A binder for this MarR family transcriptional regulator from Nocardia faces a helical surface where glycine and alanine lie among larger nonpolar and polar side chains. The chemical problem is to cover that uneven surface closely without stranding polar groups away from water.

Target: MAEGIEVAADSADVTRDGLEAAIARDIRALTAVSDQISHLFAHSNNLRPNDFRALMYIATADAEGSPLTAGGLGALLGLSPAAITYLVERLIESGHIEREPDELDKRRVLLHYSGYGMTVAAGFFTPVSLRTRSAMADMPDADLRTTHRVLTAIVGALREHSAAAGSGPDGPDQGRQDQMRGGGATARRDGW

Starting minibinder, 64 residues: MPRRRLTEEEALERYYELYERYERGEMSLREYAESVYELLRYLPPDMDPAEFFRKFERYYLRRR

Folding the sequences together gives this model.
Amino acid sequence: MAEGIEVAADSADVTRDGLEAAIARDIRALTAVSDQISHLFAHSNNLRPNDFRALMYIATADAEGSPLTAGGLGALLGLSPAAITYLVERLIESGHIEREPDELDKRRVLLHYSGYGMTVAAGFFTPVSLRTRSAMADMPDADLRTTHRVLTAIVGALREHSAAAGSGPDGPDQGRQDQMRGGGATARRDGW
Amino acid sequence: MPRRRLTEEEALERYYELYERYERGEMSLREYAESVYELLRYLPPDMDPAEFFRKFERYYLRRR
Repeated sequence: MAEGIEVAADSADVTRDGLEAAIARDIRALTAVSDQISHLFAHSNNLRPNDFRALMYIATADAEGSPLTAGGLGALLGLSPAAITYLVERLIESGHIEREPDELDKRRVLLHYSGYGMTVAAGFFTPVSLRTRSAMADMPDADLRTTHRVLTAIVGALREHSAAAGSGPDGPDQGRQDQMRGGGATARRDGW
Repeated sequence: MPRRRLTEEEALERYYELYERYERGEMSLREYAESVYELLRYLPPDMDPAEFFRKFERYYLRRR
């Protein structure tokens, strides 16, 4: 089979393995720079770095129609009950989030991103959005659709992995809480 | 302190000027965020700030 494929380009980047490796590096770089931006937002708002991660989880849960309780947020962040209580109180006092009793179970309290907090975040992130839109401005729509499809698949796979690891037999709250309190989810030397 | 609310177009023009100053390095990130927050207080009362920011992104890209 003659390979009329000619690829004059460097074959390491055009192989399947090479492309998958490049995408993995891109995701790690994106994660690192997103952490840096969240630190800048937290600093601009007199929030601790972990406070921004909490706001992102709350905002994402709101957007998905599944608002978080403080306990659920604590599990995502790997925080003890006392630590999540302080964090939630700090975010409410600063005006970034609000409590709402659960309509279906009034003993549960749901956390929501406040209108004020959303407004401050939107103002801060407008330059970020414009930079990313500008960086993609000359890319064909087909490339953007493919990128979205690839990223969606990867996010889904990592969420499944995270859920399975959290359900393992070794008491996941302790291990995950220690990792997150010890300096963030990417402190380990795994392949991500 | 009673002030006249801005129309949508006036608010977009003011935000454009703030963003351009920030892009040129004339404001720190903190100064920019505080100025944007102050501007939002003068939006029409029925305008959602999140929608305002999306409109600004389209407004800015049209002018480039």

All structures and binding effects here are computed, not measured. Each variant applies swaps to the incumbent, the best binder so far. That is initially the starting design, which the model cannot place reliably on the target. Residues belong to the binder unless assigned to the target.

## Y19V, Y37W, E57V

Valines replace Y19 in helix 1 and E57 in helix 3, while Y37 in helix 2 grows to tryptophan. None has established contacts. The predicted effect on binding, judged against the incumbent, is a reduction. Placement remains uncertain, leaving the cause unknown.

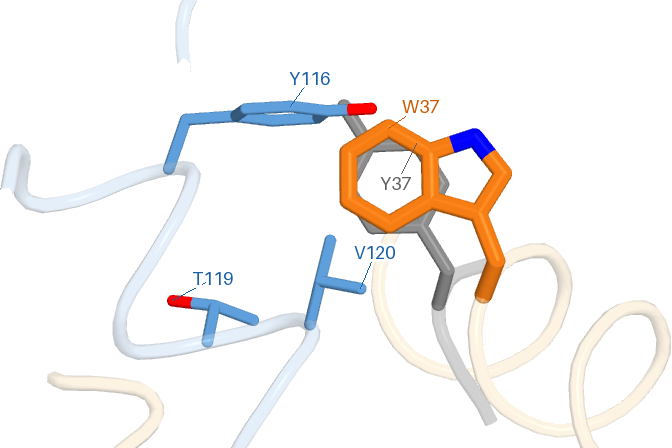
Y37W with target Y116, T119 and V120; close-ups show the old side chain gray, the new orange and target residues blue. In every panel, a dashed line is a polar contact in that particular model; the description keeps to bonds found in a majority of the models.

## Y15F, L61R, R64Y

Y15 in helix 1 loses its hydroxyl, L61 in helix 3 becomes charged, and terminal R64 turns aromatic. Their original partners are unknown. These swaps are predicted to disfavor binding, and no dependable pose emerges to explain why.

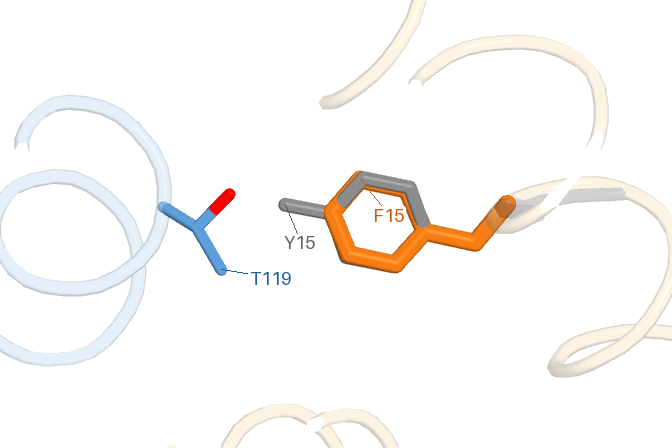
Y15F with target T119, the old binder overlaid on the new pose.

## E23L, Y37F

Leucine removes the charge of E23 in helix 1, and phenylalanine removes the hydroxyl of Y37, both without known contacts. Modelled target engagement falls below the incumbent's. The added nonpolar character does not settle the binder's position.

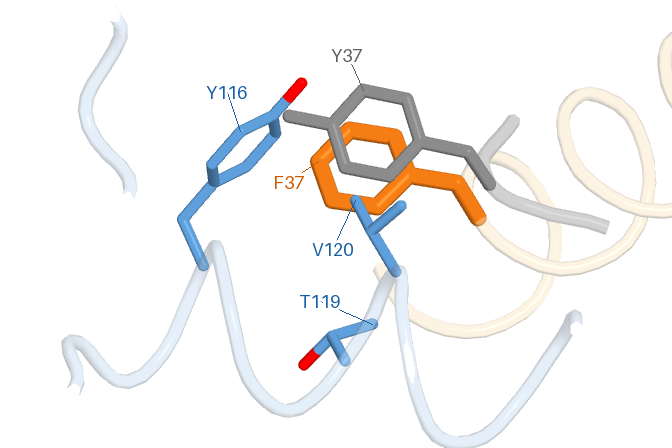
Y37F with target Y116, T119 and V120.

## E23S, P49E, E57Q

Two glutamates become neutral polar residues, while P49 at the start of helix 3 becomes acidic. None has an assigned partner. As a result, predicted affinity is lost, with no reliable interface to suggest a reason.

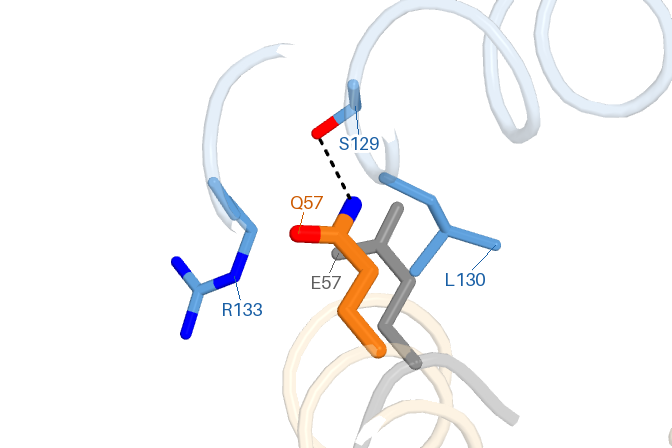
E57Q with target S129, L130 and R133.

## R30N, V36I

In helix 2, R30 shortens and loses its charge, while V36 gains a carbon. Neither has defined contacts beforehand. The computed effect on binding is about neutral. N30 grazes target S44 and N45, and I36 rests against target T119, but the incumbent stays.

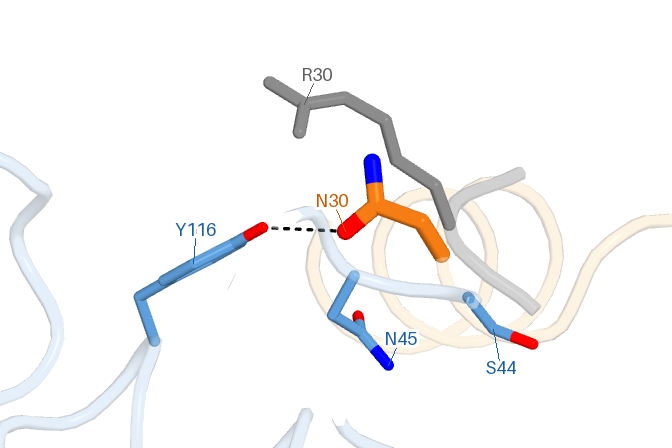
R30N with target S44, N45 and Y116, the old binder overlaid on the new pose.

## Y15L, Y32F

Two tyrosines without known partners, in helices 1 and 2, become fully nonpolar. The pair has little influence on predicted binding. The pose is still unresolved, and neither swap is kept.

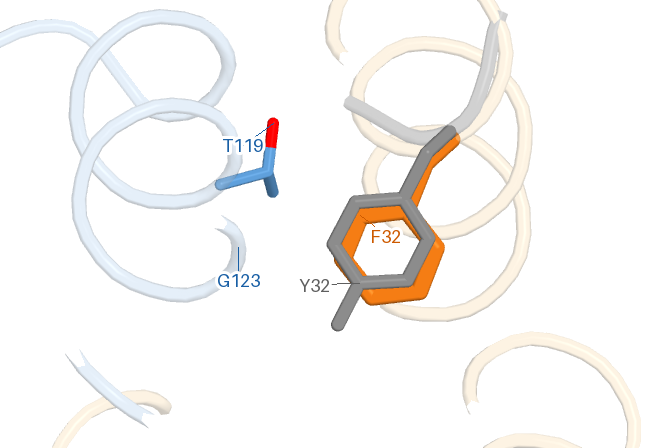
Y32F with target T119 and G123, the old binder overlaid on the new pose.

## Y15L, L40I

Y15L now accompanies a shift in side-chain branching at L40 in helix 2, again without prior contacts. Modelled engagement is reduced. Isoleucine suits helices less well than leucine, which might contribute, but there is no trustworthy pose to inspect.

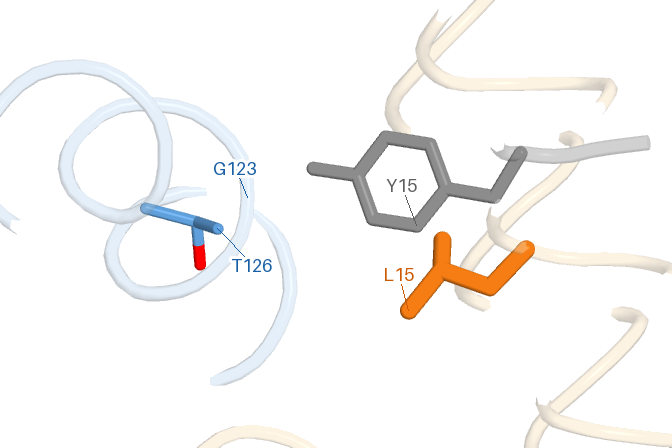
Y15L with target G123 and T126.

## Y22L, V36G

Y22 in helix 1 loses its ring and V36 its whole side chain, neither having established contacts. Predicted affinity is essentially neither gained nor lost. L22 only brushes target P127, as G36 does target T119, and the incumbent stands.

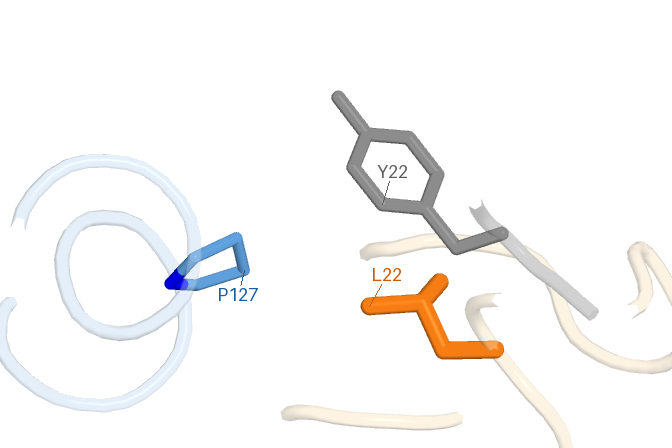
Y22L with target P127.

## E23M, M47L

E23 becomes a flexible, nonpolar methionine, and M47 in the loop before helix 3 becomes leucine. Their earlier partners are undefined. The predicted effect on binding is roughly neutral. M23 lies against target P127, a reasonable nonpolar pairing, while L47 finds no lasting partner. Neither is retained.

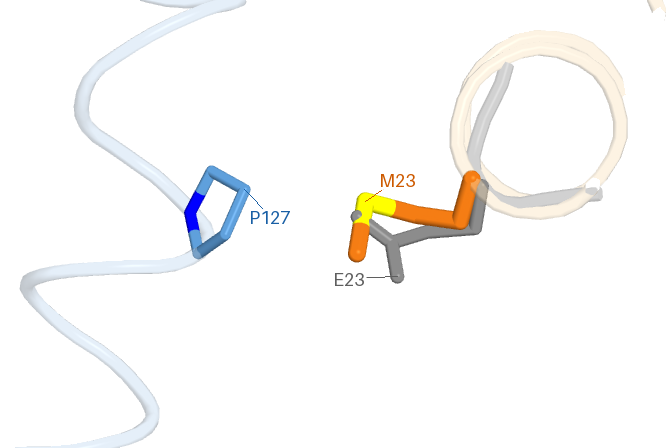
E23M with target P127, the old binder overlaid on the new pose.

## Y19W, E57W

Bulky tryptophans replace Y19 and E57, whose contacts remain unknown. The swaps disfavor binding in the model, again without a credible pose. Every variant replacing E57 has fared worse, hinting that its carboxylate matters, although each carries other swaps.

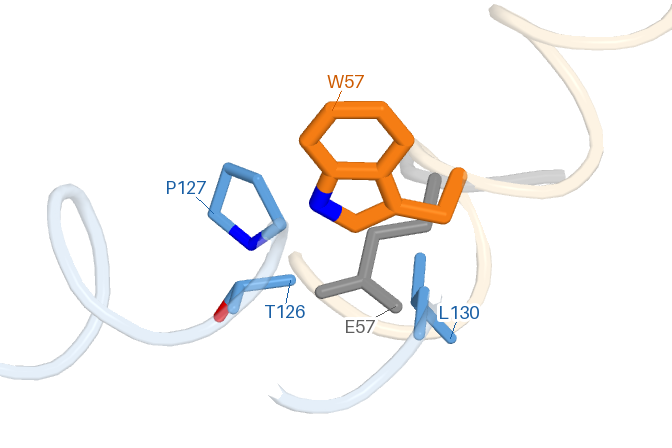
E57W with target T126, P127 and L130.

## Y37V, F53S

Y37 and helix 3's F53, neither with assigned contacts, trade their rings for small side chains. Computed engagement is comparable to the incumbent's. V37 meets target T119 and V120, while S53 skims target A122 and T126. The starting design stays.

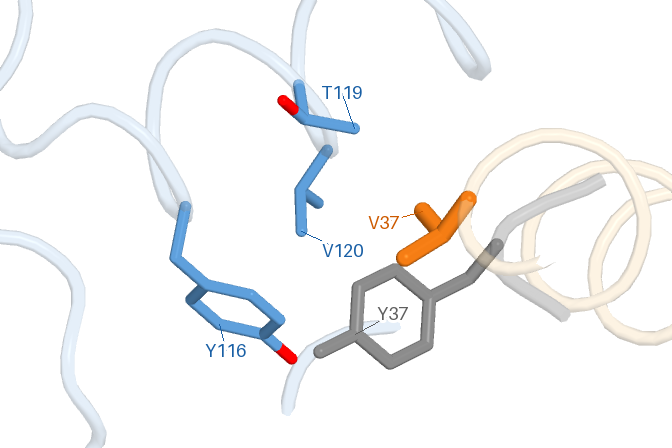
Y37V with target Y116, T119 and V120.

## Y32F, R58L

Y32 loses its hydroxyl, and leucine replaces R58 in helix 3, both starting without defined contacts. Predicted affinity is gained, and this variant becomes the incumbent.

F32 sits against target G123, whose missing side chain lets a ring approach the backbone. L58 lightly touches target R133, so removing arginine may relieve repulsion between like charges. Y32F gave no gain alongside Y15L, but neither swap is tested alone.

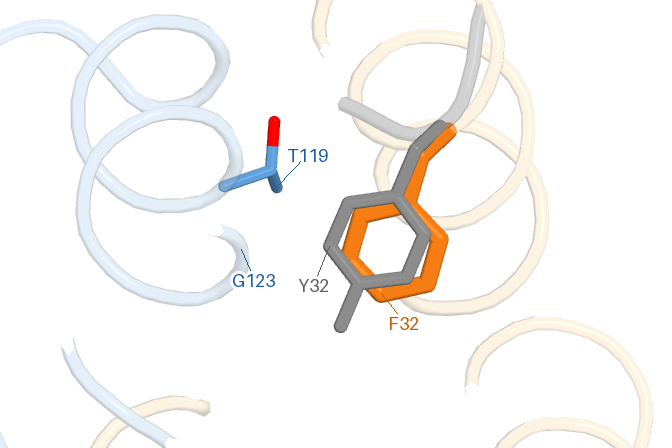
Y32F with target T119 and G123, the old binder overlaid on the new pose.

## V36A, A50T

V36, which rests on target T119, shrinks to alanine. A50 in helix 3, which has no consistent target contact, grows to threonine. The predicted effect on binding is a large improvement, and both swaps are carried forward.

A36 still meets target T119, T50 grazes target M118, and P49 now lies against that methionine too. Alanine may let the helices settle closer while favoring helical structure, which glycine does not. Isoleucine and glycine here gave no gain in other backgrounds, which fits that reading but cannot exclude a role for A50T.

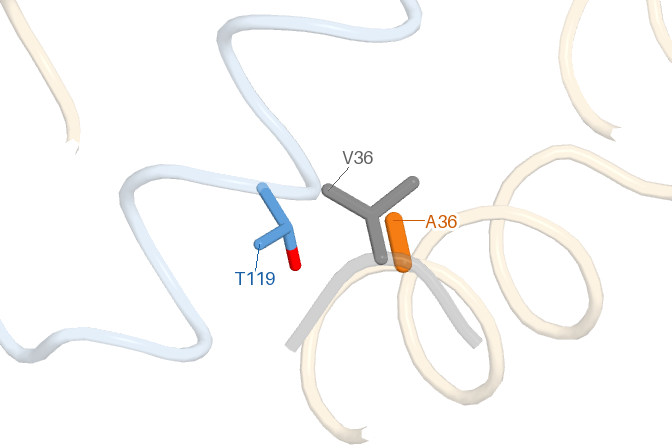
V36A with target T119.

## E23M, S35A, P49M

E23 and helix 2's S35 lack persistent target contacts, while P49 touches target M118. Replacing them with methionine, alanine and methionine, respectively, favors predicted binding, and all three join the incumbent.

M23 covers target P127, and M49 reaches target G115 as well as M118, although L40 loses contact with target T119. The flexible methionines plausibly extend nonpolar coverage. A35 stays off the interface but might stabilize its helix. Since E23M brought no gain with M47L, any benefit may depend on context.

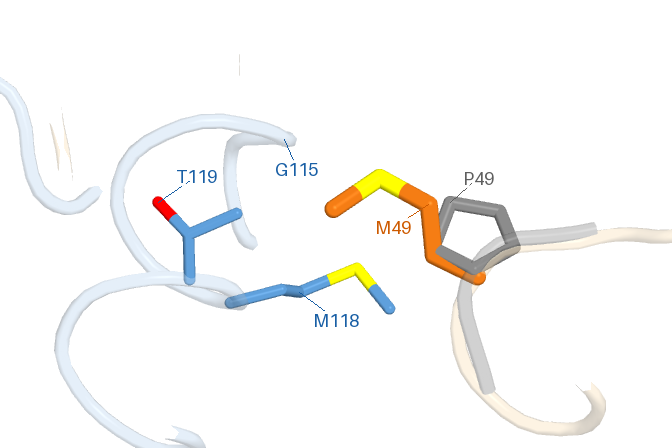
P49M with target G115, M118 and T119.

## L29S, M49P, L58R

L29 in helix 2, nestled against target V120 and G123, becomes serine. M49, on target G115 and M118, reverts to proline, and L58, just reaching target R133, reverts to arginine. Modelled engagement is greatly reduced, so the incumbent stays.

S29 and R58 hold no stable target contacts, and P49 keeps only target M118. L40 regains target T119, but A33 leaves it, and Y22 loses its hydrogen bond to the backbone of target G123. Lost nonpolar packing probably shifts the interface, though no single swap can be blamed.

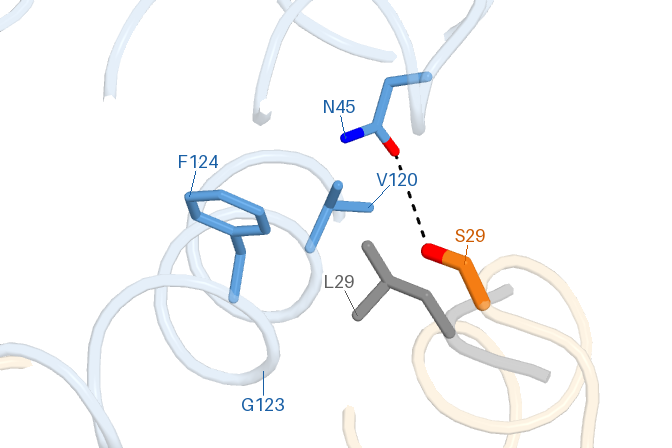
L29S with target N45, V120, G123 and F124.

## What the target wants

The best design carries E23M, Y32F, S35A, V36A, P49M, A50T and R58L. Its predicted binding is far better than the start's, with a confidently modelled interface.

Final sequence: MPRRRLTEEEALERYYELYERYMRGEMSLREFAEAAYELLRYLPPDMDMTEFFRKFELYYLRRR

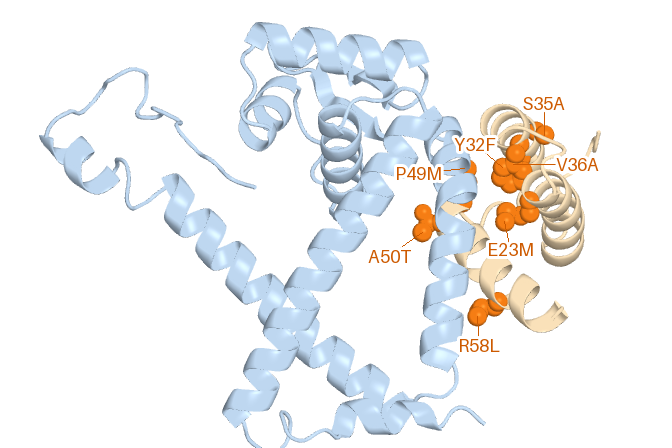
The final complex, target pale blue and binder pale orange, with side chains that differ from the start as orange spheres.

The predictions favor broad nonpolar coverage of target G115 through L130. Around target G123, that means rings at Y22 and F32 and an aliphatic L29. Opposite target T119, they favor small A33 and A36, with aromatic Y37 and F53 alongside. Flexible M49 covers target G115 and M118, while Y19, M23 and F56 supply nonpolar surface for target T126 and P127, and Y60 and L61 for target L130.

A few polar contacts complete the fit. Y22 hydrogen-bonds to the backbone of target G123, and the backbone of A33 to target T119. E57 hydrogen-bonds to target S129 and forms a salt bridge with target R133, arguing for an acid there.

With the caution that swaps always came in groups, the predictions favor avoiding a small polar residue at 29, loss of the acid at 57, and positive charge at 58 or 61, near target R133.